Target, a DUF1330 domain-containing protein from an unclassified Methylobacterium: MSVYVLIDLDVHDPEVFAEYVAKVGPLIIQYGGKVVATDPEPELYEGDWAPSLVVVLEFETRAAVRAFYDAPEYQPIRAIRINSATSNGLIAVGR

Starting nanobody, numbered sequentially rather than by an antibody scheme: QVQLQESGGGLVQAGGSLRLSCAASGSDSGFYWAGWYRQAPGKEREFVAAILSNGRTYYADSVKGRFTISRDNAKNTVYLQMNSLKPEDTAVYYCAVILLDDFLALYWGQGTQVTVSS

Modelled complex:
Amino acid sequence: MSVYVLIDLDVHDPEVFAEYVAKVGPLIIQYGGKVVATDPEPELYEGDWAPSLVVVLEFETRAAVRAFYDAPEYQPIRAIRINSATSNGLIAVGR
Amino acid sequence: QVQLQESGGGLVQAGGSLRLSCAASGSDSGFYWAGWYRQAPGKEREFVAAILSNGRTYYADSVKGRFTISRDNAKNTVYLQMNSLKPEDTAVYYCAVILLDDFLALYWGQGTQVTVSS
């Protein structure tokens, strides 16, 4: 059973964000993650959620997601994301 | 395999113009982010311009008003129109992209030389 990480980002510094993608990508792959969807203009069907860039990652387990997110190597990379984008949501779904 | 092919570099006199192109192959998804960087001898690579999938553009201060980034989604190509070139613009220019179907990588071209003589 897969675990999905849903990320909703509002990118405001695209130069710094490109650096984030270049650094985070190999680390996500190292922890067994892959991108299953990317949509910079998600379609809203109901509610008042106003998403910007939505990315969906897939991991095998929640333990893998936690290992990635808590990894010491991720913390300085996470700071690059925070400096270039506002996270409006970042959740793991599935068991 | 995704590949980026830059073209349009060359030798030009100060005040002249060049148009760089960067065509992506190996993916049909299009760009989320496409941009140009440059590196002069003995210097670090520096940001020049970027264009997002929604058409929004960004420029380094040193090139604002002189350079224009654009794209052709049907050709999976990004362009850099460089006007009013100065000797200080002399560098190897690299295109870089983030693809919608591979959001875990920043892909780089091989670079194209731009030389501006005074």

The site on the target is largely nonpolar. It spans a helical stretch from Pro14 to Ile29, strand residues including Val11, Val35, Thr38, Leu53 and Val55, and the loop residues His12 and Pro40. All structures and binding outcomes here are computational estimates, and none has been measured.

Q: What does Ser53Asp/Leu106Ile do to the starting nanobody?

A: It is predicted to impair binding greatly. Binder Ser53 in CDR2 grazes target Pro40, and CDR3's Leu106 rests on target Ala18 and Ala22. The variant cannot be placed reliably, so either the new charge or the altered branching could be responsible.

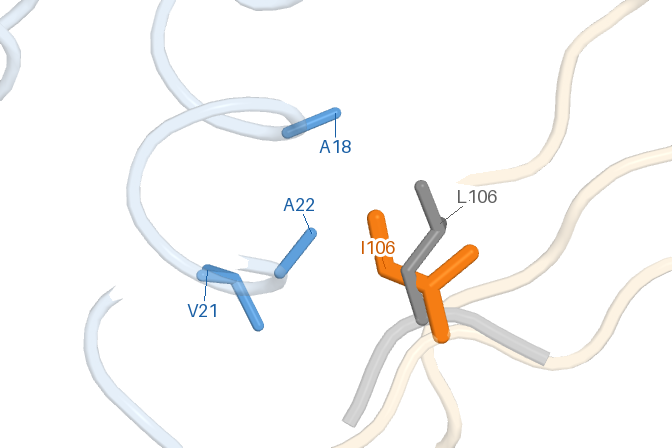
Leu106Ile near target Ala18, Val21 and Ala22, with the old side chain gray, the new one orange and target residues blue. Dashes in these pictures mark polar contacts in a single prediction; the discussion ignores those that don't recur across predictions.

Q: How does Phe103Glu in CDR3 fare?

A: Computed binding goes down sharply. The binder's ring lies against target Phe17, Val35, Thr38, Leu53 and Val55, whereas the variant finds no dependable pose. Burying a carboxylate in this greasy patch is probably costly.

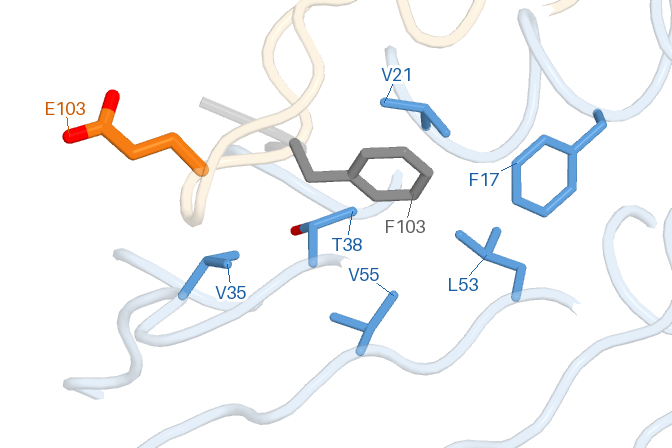
Phe103Glu laid onto the earlier pose, with target Phe17, Val35, Leu53 and Val55.

Q: What about Trp33Gln in CDR1?

A: It is predicted to strengthen binding and becomes the best design so far. Glutamine keeps tryptophan's contact with target Pro14 and the hydrogen bond to its backbone, but gives up target Ala18. Binder Tyr32, Ser53 and Ile98 now engage target Val11, Pro40 and Phe17, respectively, although Ile98 leaves Ala18. A slimmer hydrogen-bond donor may let its neighbors settle closer.

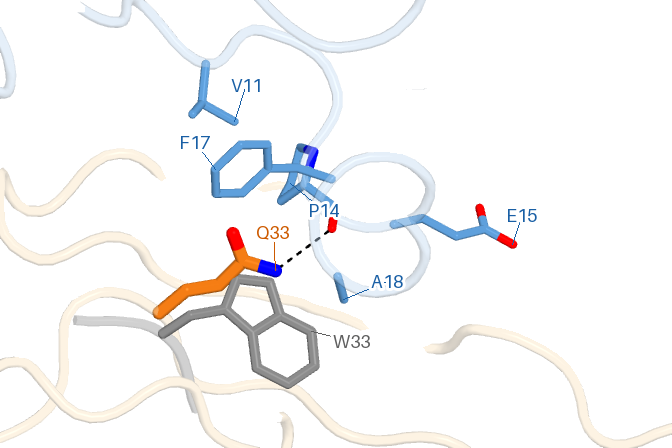
Trp33Gln beside target Pro14, Phe17 and Ala18.

Q: With Gln33 carried forward, what is the effect of Leu104Gln?

A: The calculation strongly disfavors it. This CDR3 leucine nestles against target Gly25, Ile28, Ile29 and Val35, and with glutamine the binding mode becomes uncertain. That surface likely offers an amide little in return for shedding its water.

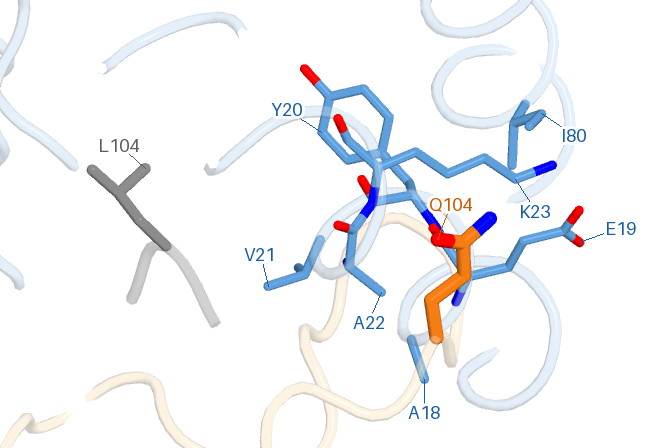
Leu104Gln laid onto the earlier pose, near target Val21 and Ala22.

Q: How does Tyr58Arg/Phe103Trp compare?

A: It is predicted to weaken binding, and the nanobody sits differently. In CDR2, position 58 trades contact with target Pro14 for contact and a hydrogen bond with target His12. Binder Trp103 retains target Phe17, Thr38 and Leu53 but swaps Val55 for Pro40. The larger ring may force the shift, though neither replacement is isolated.

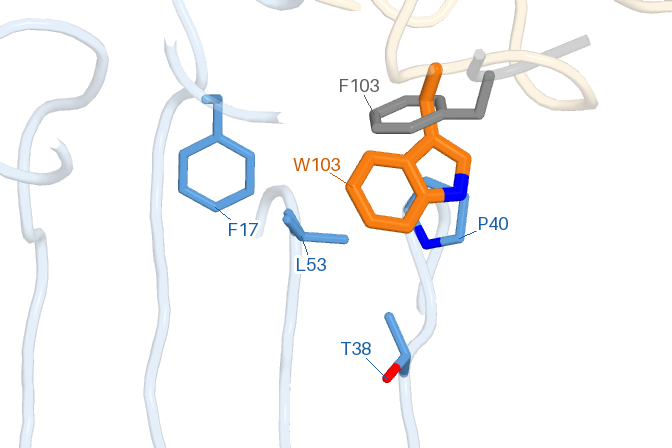
Phe103Trp with target Phe17, Thr38, Pro40 and Leu53, the old binder laid onto the new pose.

Q: What follows from Ile98Val/Leu106Arg in CDR3?

A: Computed binding falls steeply, with no trustworthy pose. Binder Ile98 covers target Phe17 and Val21, while Leu106 covers target Ala18 and Ala22. Shortening one and charging the other could each spoil the fit to this nonpolar helix face.

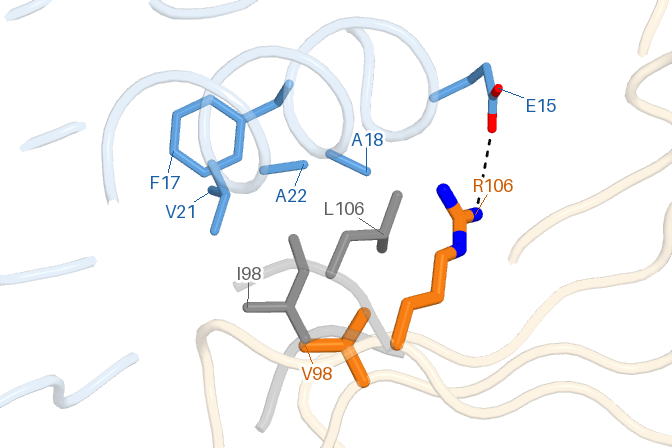
Ile98Val/Leu106Arg near target Phe17, Ala18, Val21 and Ala22.

Q: What happens with Tyr58Ile/Phe103Ser?

A: The pair is predicted to be very harmful, and its placement is unresolved. It removes the binder's rings from target Pro14 and from the patch around target Phe17. Small, polar serine probably leaves that patch unfilled, but Ile58 may contribute too.

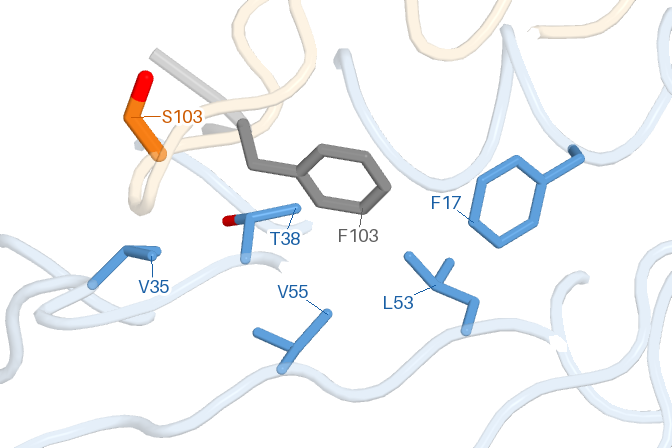
Phe103Ser laid onto the earlier pose, with target Phe17, Thr38, Leu53 and Val55.

Q: And Leu104His?

A: It is predicted to impair binding, though less than glutamine does. Histidine keeps target Gly25 and Ile29 but loses Ile28 and Val35, while binder Ile98 regains target Ala18. A flat, polar ring seems a poorer match here than leucine.

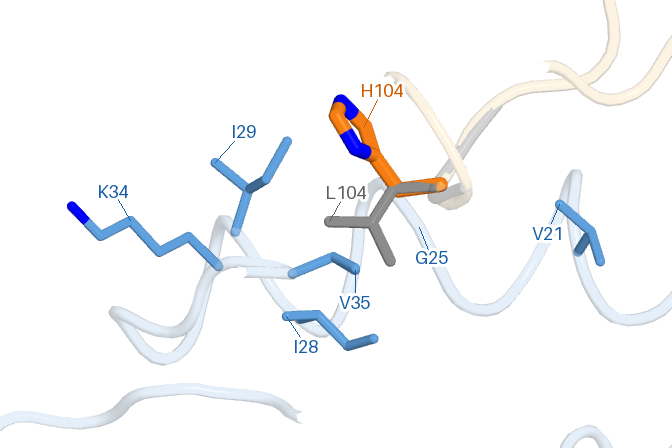
Leu104His among target Gly25, Ile28, Ile29 and Val35.

Q: How is Phe103Tyr/Leu106Trp judged?

A: It is heavily disfavored by the calculation, and no convincing pose emerges. Tyrosine adds a hydroxyl at the patch around target Phe17, and tryptophan adds bulk where leucine meets target Ala18 and Ala22. Either might disturb the fit.

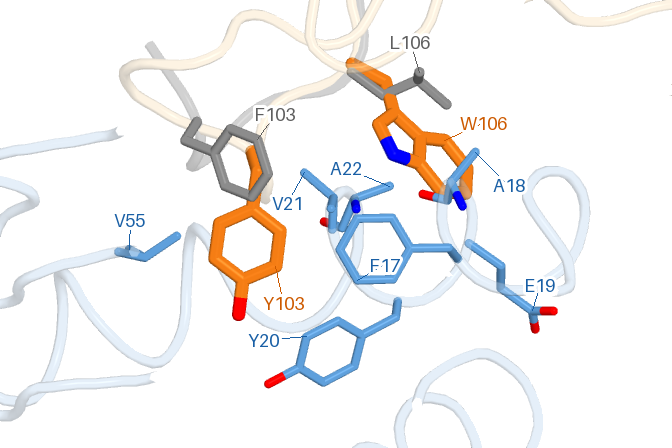
Phe103Tyr/Leu106Trp laid onto the earlier pose, near target Phe17, Ala18, Ala22 and Val55.

Q: What does Ala105Pro do in CDR3?

A: It is predicted to weaken binding greatly. Alanine only brushes target Val21, while proline makes no lasting contact and the pose changes. Proline restricts the backbone and lacks an amide hydrogen, so it may distort the loop between binder Leu104 and Leu106.

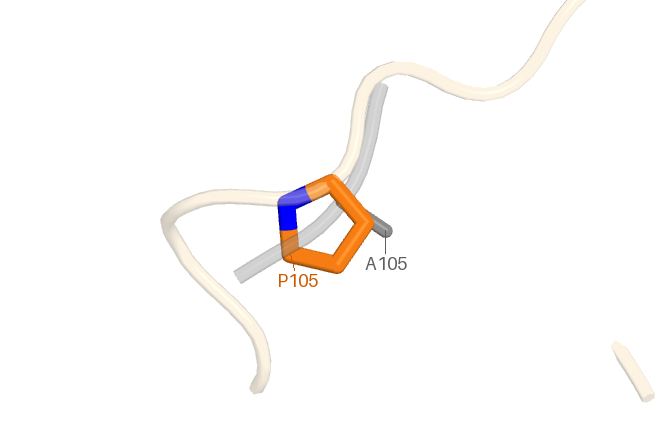
Ala105Pro, the old binder laid onto the new pose, with no target residue close enough to draw.

Q: What comes of Tyr32Phe/Ala105His?

A: Computed binding goes up, making this the best design so far. In CDR1, Phe32 meets the same target residues as tyrosine: Val11, Phe17, Pro40 and Leu53. Binder His105 still just skims target Val21, and Leu104 loses target Ile29. Dropping a hydroxyl may suit the nonpolar surroundings, but the contacts do not explain the gain or show which replacement supplies it.

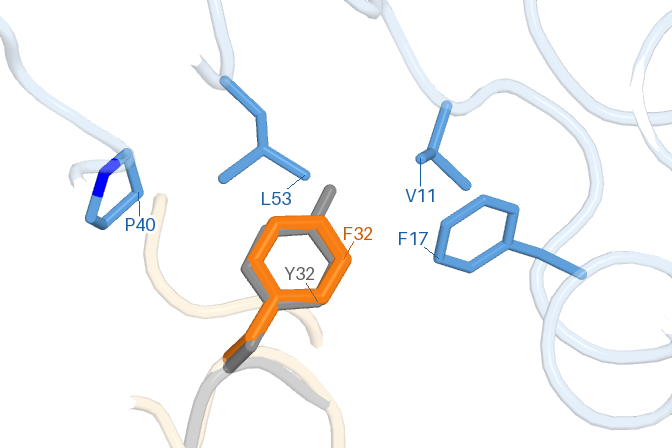
Tyr32Phe with target Val11, Phe17, Pro40 and Leu53.

Q: With Phe32, Gln33 and His105 in place, what does Ser29Ala do?

A: It is predicted to be harmless but no help, and is not kept. Neither side chain at this CDR1 position holds a contact with the target. Binder Arg56 loses its hydrogen bond to the backbone of target Val11, at no evident cost.

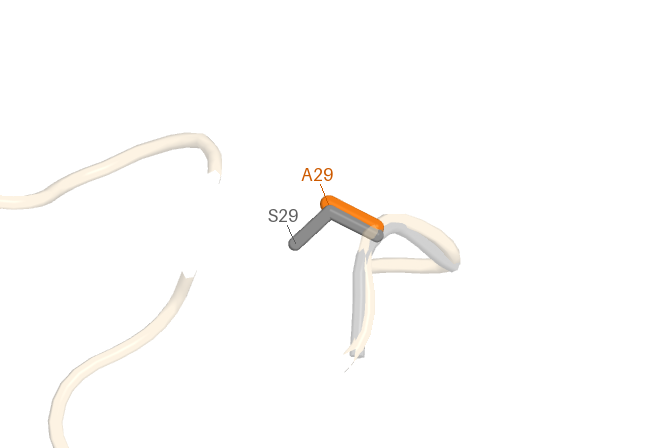
Ser29Ala, with no target residue close enough to draw.

Q: How does Phe32Glu/Leu106Phe turn out?

A: It is predicted to impair binding severely, leaving the pose in doubt. Charge replaces the ring against target Val11, Phe17, Pro40 and Leu53, and a rigid ring replaces leucine at target Ala18 and Ala22. The charge is a plausible culprit, but the effects cannot be separated.

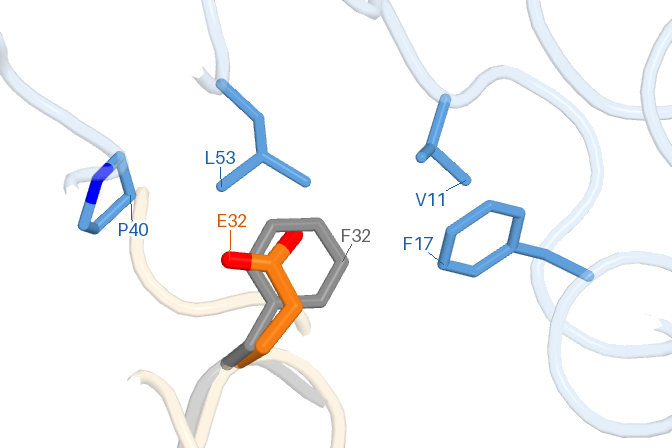
Phe32Glu laid onto the earlier pose, with target Val11, Phe17, Pro40 and Leu53.

Q: What is the outcome of Gln33Val?

A: Computed binding drops a long way. Valine hardly reaches target Pro14, and its side chain cannot hydrogen-bond to that backbone. Binder Arg56 also loses its bond to target Val11, while Ile98 picks up target Ala18. Reach and a donor group, which tryptophan and glutamine share, appear to matter.

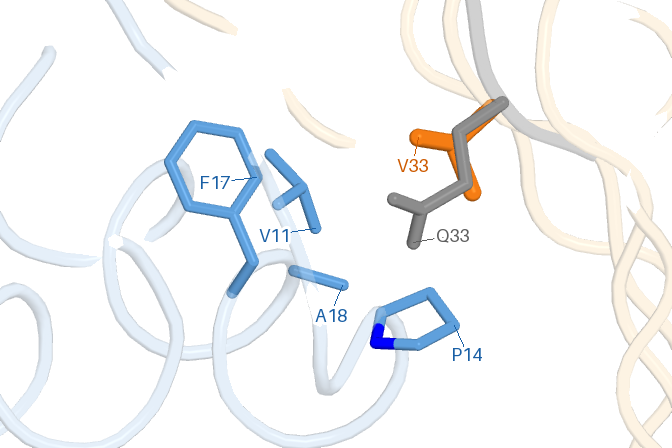
Gln33Val beside target Val11, Pro14 and Ala18.

Q: And Tyr58Met?

A: Predicted binding is about the same, so tyrosine stays. Methionine keeps target Pro14 and adds target Asp13 and Glu15. Touching more residues need not help, perhaps because these acidic neighbors offer a nonpolar chain little.

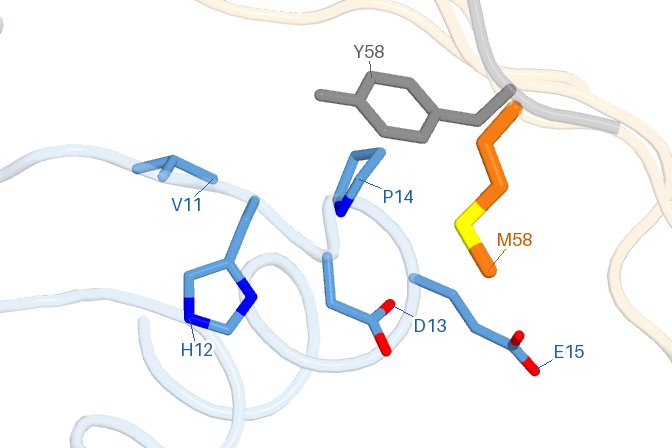
Tyr58Met alongside target Asp13, Pro14 and Glu15.

Q: What does Gln33Tyr/Phe103Glu bring?

A: The calculation strongly disfavors it and yields no reliable arrangement. It replaces the binder's amide at target Pro14 and again puts charge at the patch around target Phe17. Glutamate alone is very damaging in the starting design, so little can be concluded about Tyr33.

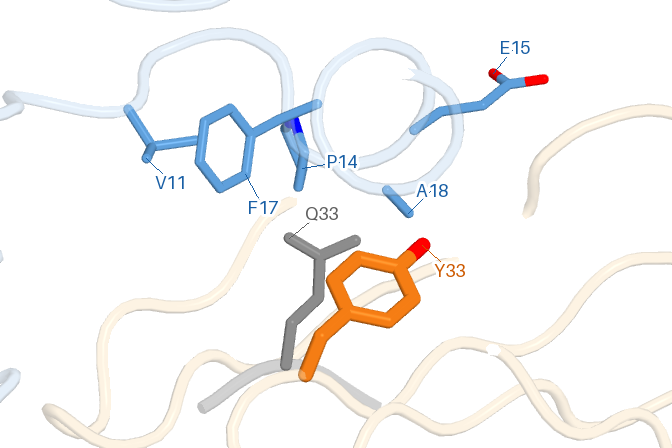
Gln33Tyr near target Pro14, Phe17 and Ala18.

Q: How does Phe103Leu compare?

A: It is predicted to be roughly neutral and is not adopted. Leucine keeps target Thr38 but loses Phe17, Leu53 and Val55, and binder Phe32 loses target Pro40. Meanwhile, binder Leu100 gains a backbone hydrogen bond to target Thr38, and Leu104 regains target Ile29. These adjustments may offset the smaller hydrophobic side chain.

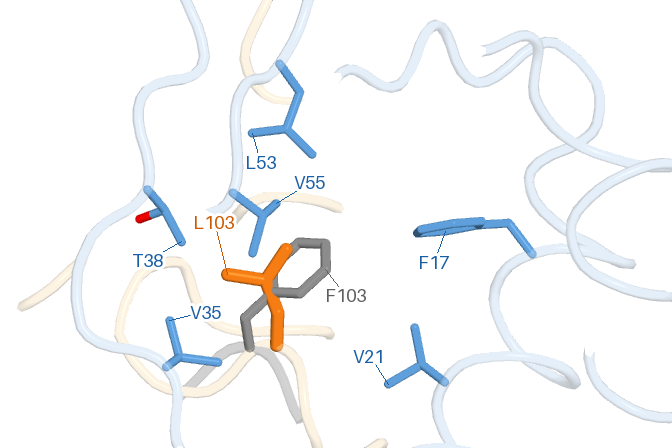
Phe103Leu with target Phe17, Thr38, Leu53 and Val55.

Q: What does Phe103Glu do by itself in the best design so far?

A: It is predicted to be very harmful here too. Glutamate abandons the ring's contacts and only grazes target Val35. Binder Leu104 slips from target Gly25 and Ile28 toward Val21, suggesting that the charge unsettles its neighbor as well.

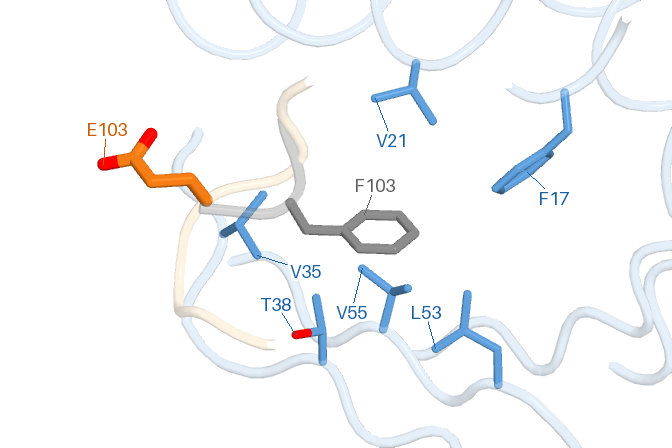
Phe103Glu with target Phe17, Val35, Leu53 and Val55.

The best design overall carries Tyr32Phe/Trp33Gln/Ala105His. It has a confidently modelled interface and is predicted to bind far better than the start.

Its sequence: QVQLQESGGGLVQAGGSLRLSCAASGSDSGFFQAGWYRQAPGKEREFVAAILSNGRTYYADSVKGRFTISRDNAKNTVYLQMNSLKPEDTAVYYCAVILLDDFLHLYWGQGTQVTVSS

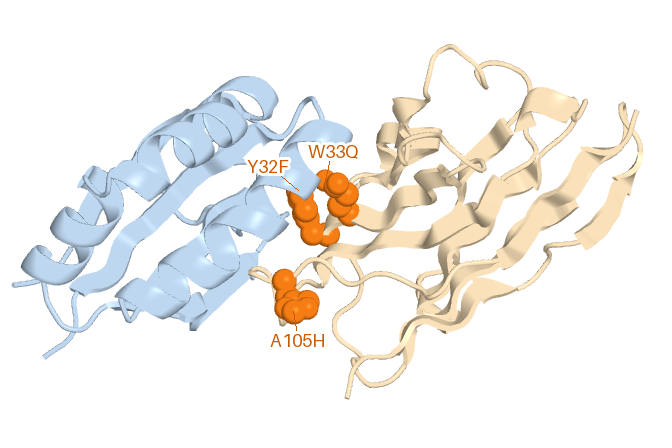
The final complex, with the target pale blue, the binder pale orange and side chains that differ from the start as orange spheres.

For this target, the predictions favor a hydrophobic surface with a well-placed hydrogen bond. Binder position 103 needs a nonpolar side chain, phenylalanine or leucine, at the patch formed by target Phe17, Thr38, Leu53 and Val55. Position 104 prefers leucine against target Gly25, Ile28 and Val35. Position 33 favors a slim donor, glutamine, reaching the backbone of target Pro14.

The favored design also holds a nonpolar ring at binder position 32, between target Val11, Phe17, Pro40 and Leu53, and lays Ile98 and Leu106 along the target helix. These three positions change only in paired replacements, so their individual needs are less certain. Binder positions 29 and 58 tolerate alanine and methionine, respectively, and the favored design accommodates histidine at 105.

The predictions argue against negative charge at 103, polar side chains at 104, a short nonpolar residue at 33 and proline at 105.